Ribosomal protein uS17, from the small subunit of the bacterial ribosome, poses a mixed chemical problem. Its strands present nonpolar valine and leucine side chains, while the neighbouring loops offer amides, charges and exposed backbone. A binder, here an antibody Fv, has to cover the first kind of surface while replacing the hydrogen bonds that water makes with the second.

Target sequence: MRKTKQGVVVSNKMEKTVVVLVERKFPHPFYGKIVSAKTKFKAHDEKNECQIGDVVEISETRPISRDKRWRITKIMGKTVIKKQHLPKTTKKEESGDSATK

Starting Fv: VH: QVQLVQSGAEVKKPGSSVKVSCKASGGDFKNQNMHWVRQAPGQGLEYLGYINPRNGKANYNEKFKGRVTITADKSTSTAYMELSSLRSEDTAVYYCAREQRGYLGPDEDYWGQGTMVTVSS VL: DVVMTQSPLSLPVTLGQPASISCRSSQSLQDIMGLTYLYWFQQRPGQSPRRLIYKVSNRDSGVPDRFSGSGSGTDFTLKISRVEAEDVGVYYCMQAFNRLWTFGQGTKLEIK

Predicted starting complex, target first:
């Protein structure tokens, strides 16, 4: 089964490609308080439909390029979205450093 | 330097249509949405809708859906707003405004000078 | 539809005194990353609107530091610490959360 992630489009300057910021929250391994990590993913947007601020679902796909192995599967409205609850510590996914603000 | 220059004032009769233009200079026209806002004399700001120049798709305030058409021409860096079936209450200054850029960083905010549209017999 | 409600609608202020304008939205303006799409605009007589504050509390370039924005959830405030004569005009809050903008009714600031 292919992986899916939910995030916000933060850049759409490239043709048929958007940058999606995904936030993950998890308990601190030692102190237990919730901390977050933000990772940027390049995702394919075949119809150039995504705009900055869109909440989207991306799915893992065969690599389109070195940096693009995700595609847009849904463009969701900007609604109040509960921050992901992290009831269990999970293995580290394709996460990285915090996104630029 | 980004600049938005709108077409000149218009006087129209009820039942007719008006098309206002907004030419952008500077910036990245195709990657920035163009918004339209109006202001009746002595009244507040009222939103009409926007267009995404990349794909040509427009989205409208439901109040005006069916009467307003927003388009863009990437080759001339110009957006257009057409309002049909004009009524006296459509008398207003019509503004174009460019969408703020950047998700996390500072945005820029640019407005046209406004176009007065007067609807009277 | 998001409804934006400002108060007061008319705000006479003595020069040098503080001013405060309230804005309430009918729903949260916060996205899943924690950014809140609330903006403040100033419109001086005879001019196009000018943005003062973006995303709740960030001043635009060239905006004096006597202007500050705050708030969270659905309740937001624009404050002017010391009103100057050049501050006369109408102030609008605006939401851009759903890309289709909604303005508040406006608050007319006048020197009394």
């Amino acid at each position: 089964m292919r992986k899916t992630k939910q995030g916000v489009v933060v850049s759409n300057k490239m043709e048929k490609t958007v940058v999606v910021l995904v936030e993950r929250k998890f308990p601190h391994p030692f102190y237990g308080k919730i901390v977050s990590a933000k990772t940027k993913f390049k995702a394919h947007d075949e119809k150039n439909e995504c705009q900055i601020g869109d909440v989207v679902e991306i799915s893992e796909t065969r690599p389109i390029s070195r940096d693009k192995r995700w595609r847009i599967t849904k463009i969701m409205g900007k609604t109040v979205i509960k921050k992901q609850h992290l009831p269990k510590t999970t293995k580290k996914e394709e996460s990285g450093d915090s996104a630029t603000k | 330097q980004v600049q938005l220059v709108q077409s000149g004032a218009e006087v129209k009769k009820p039942g007719s249509s008006v098309k206002v233009s907004c030419k952008a200079s500077g910036g990245d026209f195709k990657n920035q949405n163009m918004h339209w806002v109006r202001q009746a004399p002595g009244q507040g700001l009222e939103y009409l809708g926007y267009i995404n120049p990349r794909n040509g798709k427009a989205n409208y305030n439901e109040k005006f859906k069916g009467r307003v058409t927003i388009t863009a021409d990437k080759s001339t860096s110009t957006a257009y707003m057409e309002l049909s079936s004009l009524r006296s209450e459509d008398t207003a200054v019509y503004y174009c405004a460019r969408e703020q850029r950047g998700y996390l960083g500072p945005d820029e905010d640019y407005w046209g000078q406004g176009t007065m549209v007067t609807v009277s017999s | 539809d998001v409804v934006m409600t400002q108060s007061p609608l008319s705000l006479p202020v003595t020069l040098g005194q503080p001013a405060s304008i309230s804005c309430r939205s009918s729903q949260s303006l916060q996205d899943i990353m924690g950014l809140t799409y609330l903006y403040w605009f100033q419109q001086r007589p005879g001019q196009s609107p000018r943005r003062l504050i973006y995303k709740v509390s960030n001043r635009d370039s060239g905006v004096p530091d006597r202007f500050s924005g705050s708030g969270s959830g659905t309740d937001f405030t624009l404050k002017i610490s010391r009103v100057e004569a050049e501050d006369v005009g109408v102030y609008y809050c605006m939401q851009a959360f759903n890309r289709l903008w909604t303005f508040g009714q406006g608050t007319k600031l006048e020197i009394k």

All structures and changes in binding here come from computation, not measurement. Binder residues are marked HC (heavy chain) or LC (light chain), and unmarked residues belong to the target. Numbering runs sequentially along each chain, without an antibody scheme. Each variant is built on the best design so far, called the reference.

## Variant 1

Will HC Y50T/LC R99K let the binder engage the target more strongly?

Prediction: No, less strongly. In the reference, HC Y50 in CDR-H2 hydrogen-bonds to Q51, while LC R99 in CDR-L3 lies against Q51 and forms a salt bridge with D54. The shorter replacements may fail to reach these partners, although the variant cannot be placed reliably.

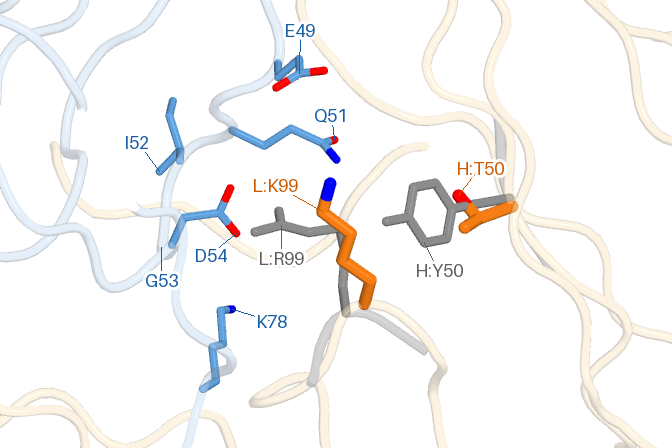
HC Y50T/LC R99K overlaid on the reference pose near Q51 and D54, with old side chains gray, new ones orange and target residues blue. Only one of the repeated predictions is pictured each time, with dashes for its possible hydrogen bonds; the text counts only contacts that most of the models share.

## Variant 2

Is the HC G102A/Y103F version a better binder than the reference?

Prediction: No, they are on par. In CDR-H3, HC position 102 only grazes I52 either way. HC Y103 covers V8, V10, I52 and G53, whereas phenylalanine meets V10 and L21 in a shifted pose, apparently trading one nonpolar fit for another. Neither swap is kept.

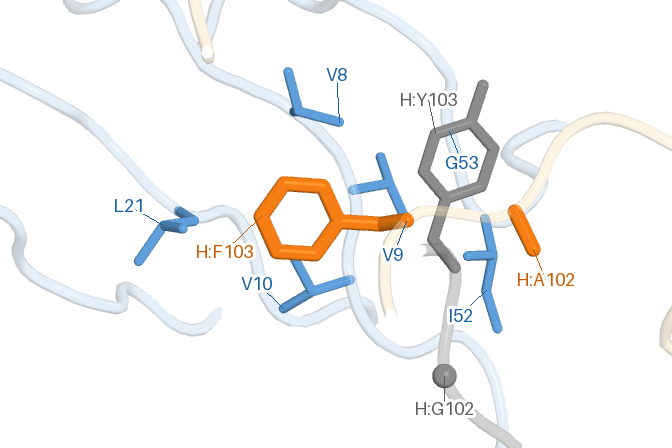
HC G102A/Y103F beside V8, V10, L21 and I52.

## Variant 3

Is HC N52R/E99D expected to increase affinity for the target?

Prediction: No, a decrease is expected. HC N52 in CDR-H2 brushes N48 and Q51, and HC E99 in CDR-H3 makes no lasting target contact. Arginine may crowd the target loop, but without a dependable pose the contacts leave the loss unexplained.

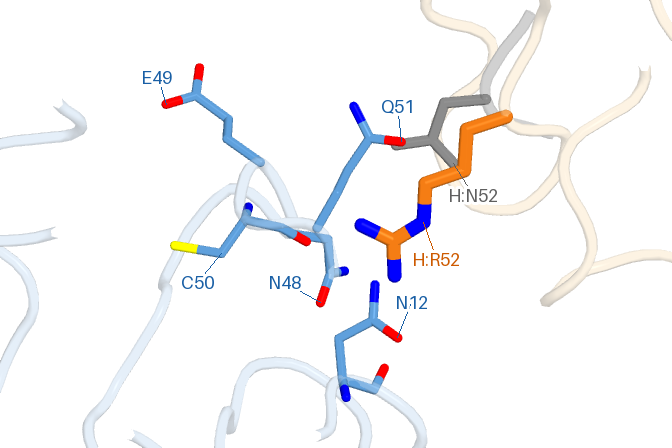
HC N52R overlaid on the reference pose near N48, E49 and Q51.

## Variant 4

Would HC N33K/LC F97W tighten or loosen the grip on the target?

Prediction: Loosen it. HC N33 in CDR-H1 hydrogen-bonds to Q51. LC F97 in CDR-L3 rests on K78 and T79, with its backbone bonded to K78. Either larger replacement could disturb this fit, though the new arrangement is uncertain.

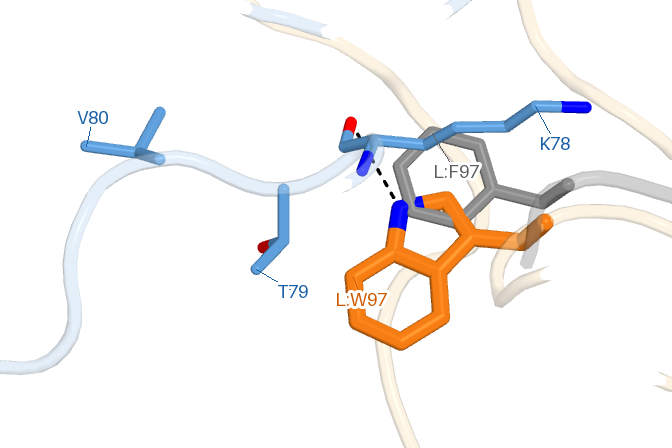
LC F97W beside K78, T79 and V80.

## Variant 5

Is the HC N33R/N52H variant a stronger binder than the reference?

Prediction: No, equivalent. HC R33 contacts Q51, bonds to the E49 backbone and pairs with D54, while HC H52 meets E49 and the C50 backbone. As the pose moves, HC R54 exchanges its bonds to M14 and N48 for links to K13 and E15. The cost of stripping water from these polar groups may cancel the gains, and the reference stands.

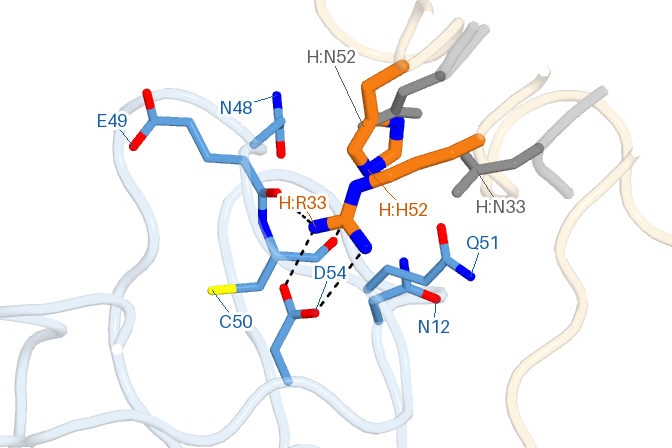
HC N33R/N52H with E49, C50, Q51 and D54.

## Variant 6

Will HC N31R/R54K make the binder hold the target more strongly?

Prediction: Yes, more strongly. In CDR-H1, HC N31 only skims N12 and K13, whereas arginine settles against K13. In CDR-H2, HC K54 preserves the hydrogen bonds to the N12 and M14 backbone and still lies on N48, but gives up the N48 hydrogen bond and N12 packing. LC M33 also leaves E23. Lysine's compact charged tip may suit the backbone carbonyls better, though neither swap is tested alone. This variant becomes the reference.

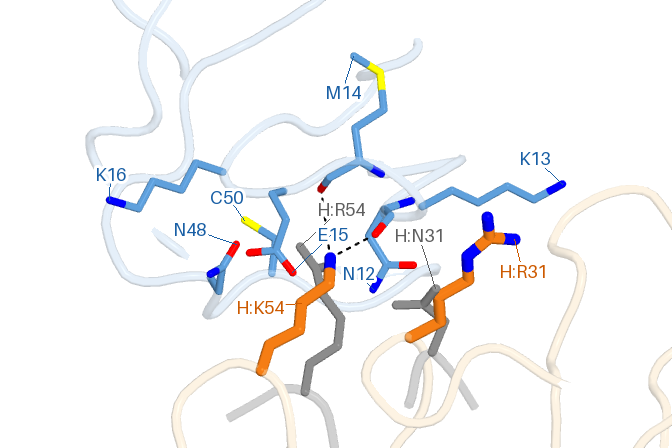
HC N31R/R54K near N12, K13, M14 and N48.

## Variant 7

Is HC R31N/N33L expected to raise affinity?

Prediction: Yes, an increase is expected. The restored HC N31 trades K13 packing for a backbone hydrogen bond to N12. HC L33 lies against Q51 where asparagine hydrogen-bonded, plausibly covering the glutamine's methylene groups. The pose adjusts, adding packing from HC K54 to E15 and HC N55 to N48, while HC Y103 leaves G53 and LC contacts with K78 are lost. Both swaps carry forward.

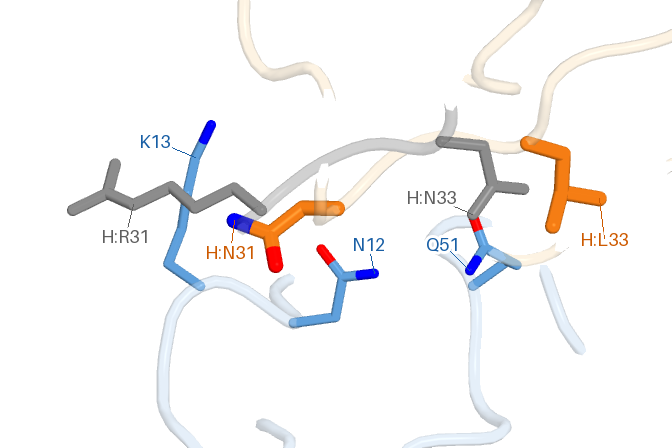
HC R31N/N33L beside N12, K13 and Q51.

## Variant 8

Would HC L33Y/K54S make the grip tighter or looser?

Prediction: Much looser. No reliable pose emerges, so the old contacts are the only guide. Serine is probably too short to reach the N12 and M14 backbone as HC K54 does, and tyrosine may be too bulky where HC L33 meets Q51.

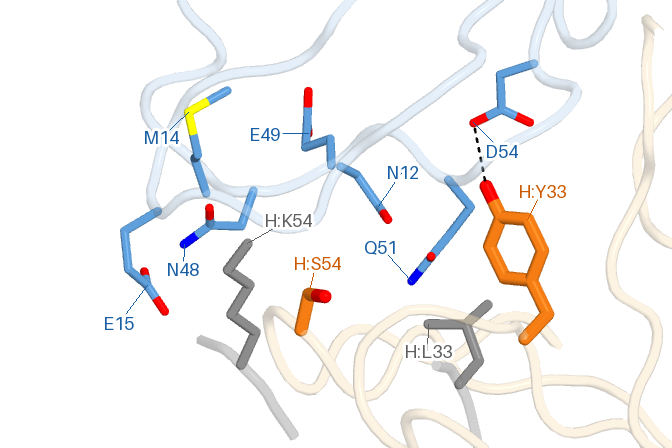
HC L33Y/K54S with N12, M14, E15 and Q51.

## Variant 9

Does the LC N98Y variant bind more strongly than the reference?

Prediction: Yes, it is the stronger binder. This CDR-L3 position makes only glancing contact, with G77 and K78 as asparagine and with T79 as tyrosine. The binder resettles, so that the HC L33 backbone bonds to Q51 and LC M33 leaves V8. The gain belongs to this lone swap, but its sparse contacts suggest an indirect effect. LC Y98 joins the reference.

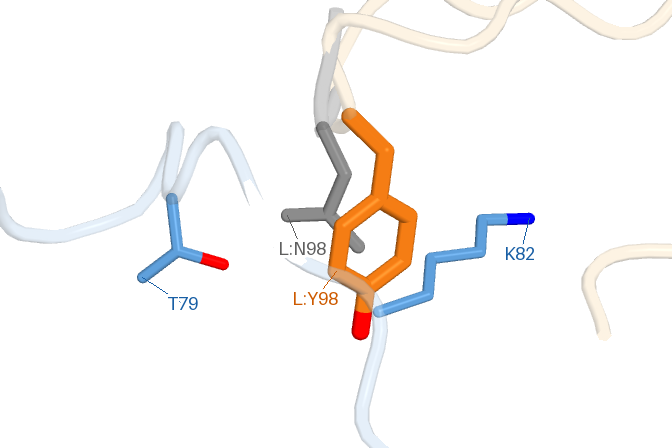
LC N98Y near T79 and K82, with the previous binder overlaid on the new pose.

## Variant 10

Will HC D28E/K54Y let the binder engage more strongly?

Prediction: No, far less strongly. HC D28 in CDR-H1 forms a salt bridge with K13 that glutamate fails to keep despite its matching charge. HC Y54 still lies on E15 and N48 but lacks lysine's bonds to the N12 and M14 backbone. The altered pose also breaks the salt bridge from HC K30 to E15, and a new one from HC K57 to E49 apparently cannot compensate.

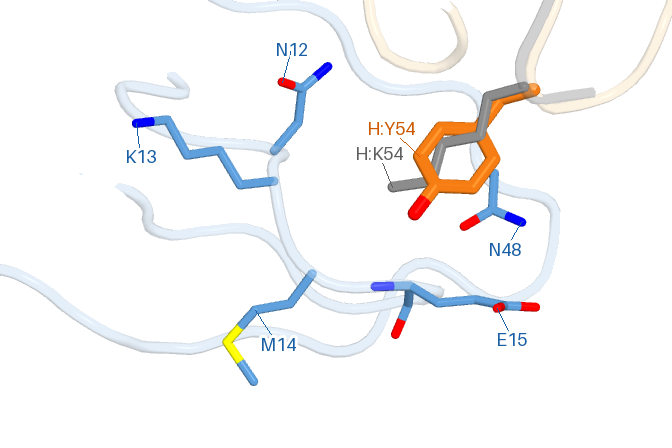
HC K54Y near N12, M14, E15 and N48, with the previous binder overlaid on the new pose.

## Variant 11

Does HC K54L/LC Y98L give a better binder than the reference?

Prediction: No, a much poorer one. Leucine's side chain cannot donate the hydrogen bonds that HC K54 makes to N12 and M14, and the LC swap removes the favorable tyrosine near T79. Both may contribute, but the modelled complex is too uncertain to show how.

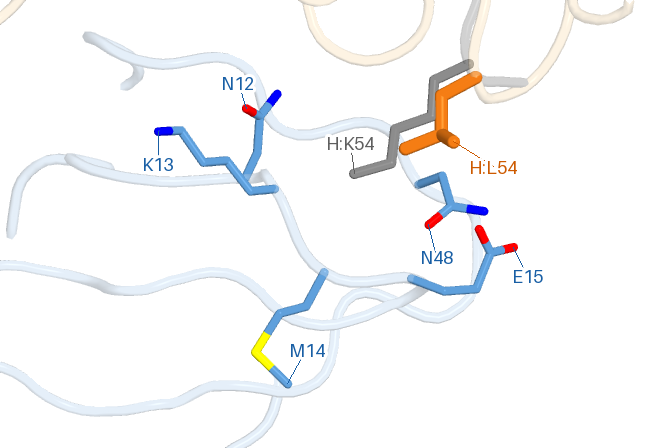
HC K54L beside N12, M14, E15 and N48.

## Variant 12

Should HC L33D/Y103H be expected to increase affinity?

Prediction: No, a decrease is expected. HC D33 stays against Q51 but loses the backbone hydrogen bond. HC H103 gives up tyrosine's packing on V8, V10 and L21, instead bonding to the V10 backbone and touching L86. In the shifted pose, LC R99 also loses its D54 salt bridge. More polar side chains seem a poor exchange at one or both sites.

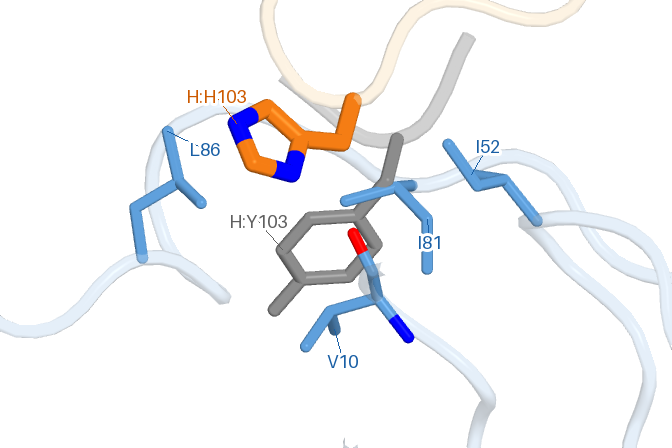
HC Y103H near V10, I52 and L86, with the previous binder overlaid on the new pose.

## Variant 13

Would HC N31R/K54R tighten or loosen the binder's hold?

Prediction: Loosen it greatly. HC R31 loses asparagine's bond and packing with N12, leaving only faint contacts. HC R54 keeps the N12 and M14 backbone bonds and even pairs with E15, but the binder moves, breaking links from HC D28 to K13, HC L33 to Q51 and HC N55 to N48. Each arginine has appeared in an earlier reference, so the trouble may lie in fitting both beside the same loop.

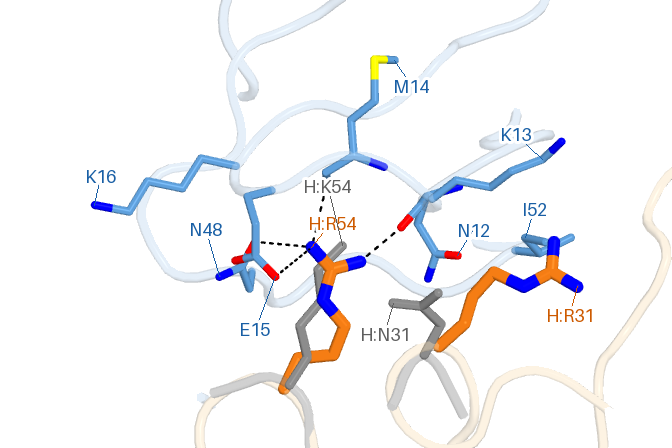
HC N31R/K54R with N12, K13, M14 and E15.

## Variant 14

Is the LC F97R variant a stronger binder than the reference?

Prediction: No, equivalent. LC F97 now only skirts G77 and K78, and arginine similarly skirts M76 and G77. Such light contact may explain the tolerance, even though the new pose brings LC R99 near the like-charged K78. The reference keeps phenylalanine.

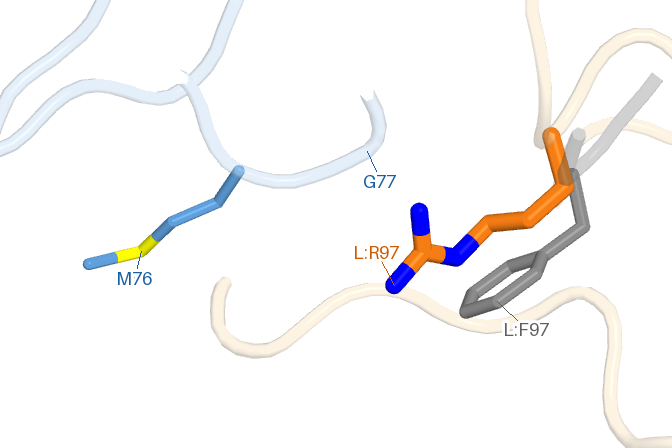
LC F97R beside M76 and G77.

## Variant 15

Will HC N31H strengthen engagement with the target?

Prediction: No, it stays about as strong. Histidine retains asparagine's N12 contacts and adds packing on K13 and a bond to its backbone. With the accompanying shift, HC K54 gains a hydrogen bond to N48 while HC L33 loses its bond to Q51. The changes appear to balance, and HC N31 stays.

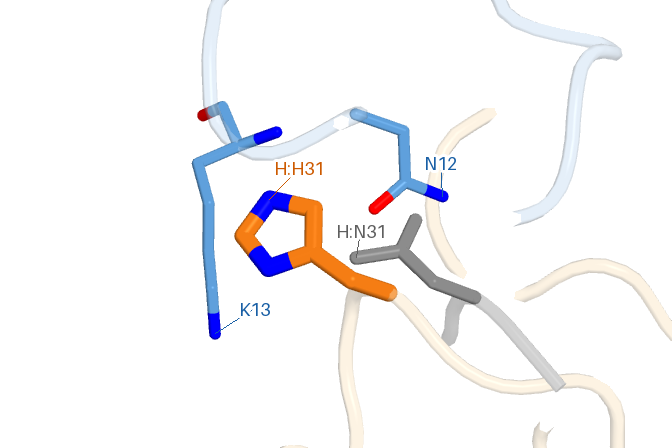
HC N31H beside N12 and K13.

## Variant 16

Is the HC Q32L/LC D31V version a better binder than the reference?

Prediction: Yes, it is the better binder. HC position 32 in CDR-H1 hardly meets Q51 before or after. In CDR-L1, LC V31 sits against V55, which aspartate only grazed, and the repositioned binder adds packing from LC I32 to G7 and V8, and from LC M33 to V8. Replacing a charge beside nonpolar strands is a plausible cause, although the swaps are not separated. Both carry forward.

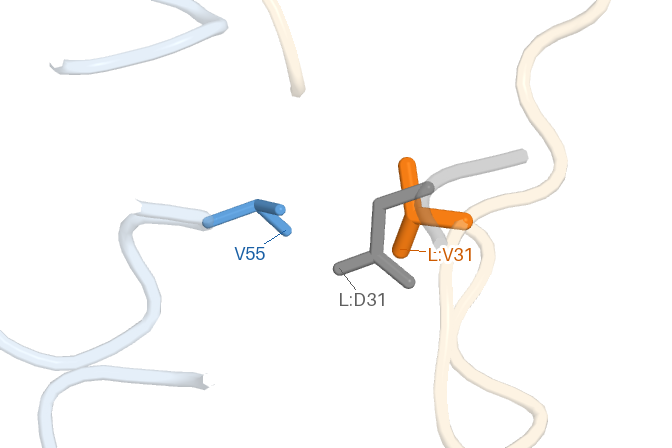
LC D31V near V55, with the previous binder overlaid on the new pose.

## Variant 17

Is HC D28W/LC Y37H expected to increase affinity?

Prediction: No, a decrease is expected. Tryptophan forfeits the salt bridge from HC D28 to K13 and finds no stable partner. LC Y37 in CDR-L1 lies on G53 and bonds to its backbone, which the shorter histidine scarcely reaches. LC F97 also slips off V55 as the pose changes. Any of these losses could matter, and the reference is retained.

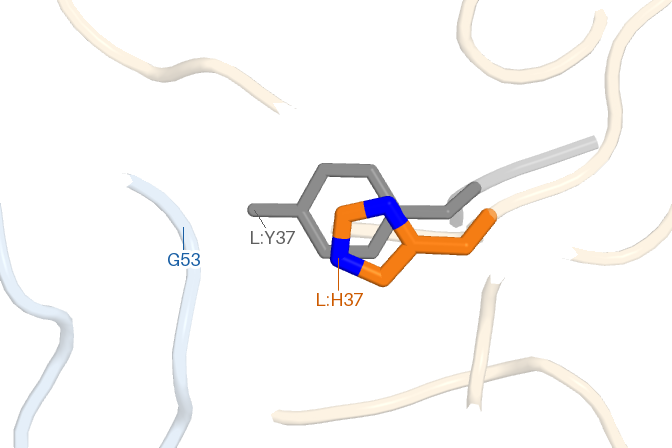
LC Y37H near G53, with the previous binder overlaid on the new pose.

## The overall best design

Variant 16 is the best design, predicted to bind far better than the start, with a confidently modelled interface. Its net swaps are HC Q32L/N33L/R54K and LC D31V/N98Y.

Final Fv: VH: QVQLVQSGAEVKKPGSSVKVSCKASGGDFKNLLMHWVRQAPGQGLEYLGYINPKNGKANYNEKFKGRVTITADKSTSTAYMELSSLRSEDTAVYYCAREQRGYLGPDEDYWGQGTMVTVSS VL: DVVMTQSPLSLPVTLGQPASISCRSSQSLQVIMGLTYLYWFQQRPGQSPRRLIYKVSNRDSGVPDRFSGSGSGTDFTLKISRVEAEDVGVYYCMQAFYRLWTFGQGTKLEIK

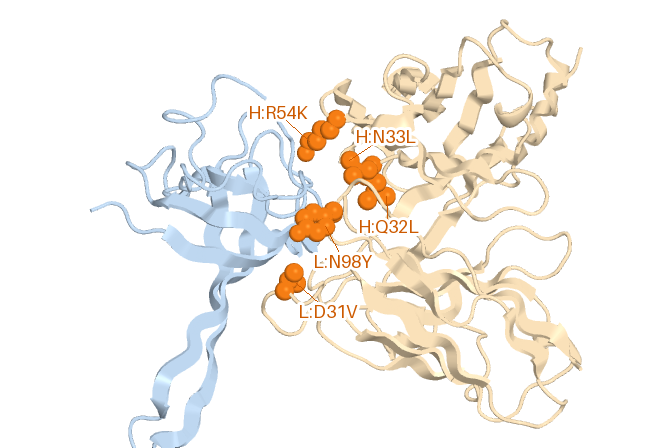
The final complex, with the target pale blue, the binder pale orange and side chains that differ from the start as orange spheres.

## What this target wants

On the strands, the predictions favor nonpolar cover: LC V31, I32, M33 and L35 across V8, L21 and V55, and tyrosine or phenylalanine at HC 103 against V10 and L21. They also favor tyrosine at LC 98, which in the final model lies along G77, T79 and V80, and leucine at HC 33 against Q51.

Polar groups appear to need partners of suitable reach. HC K54 bonds to the N12 and M14 backbone, HC D28 and HC K30 pair with K13 and E15, LC R99 pairs with D54, and LC Y37 bonds to the G53 backbone.

Since most swaps come in pairs, individual roles remain inferences. Still, the predictions argue against shortening those polar partners, putting histidine at HC 103 alongside aspartate at HC 33, or assuming that an extra salt bridge means a gain. Above all, they favor keeping lysine at HC 54, since every variant that replaces it is predicted to bind far more weakly.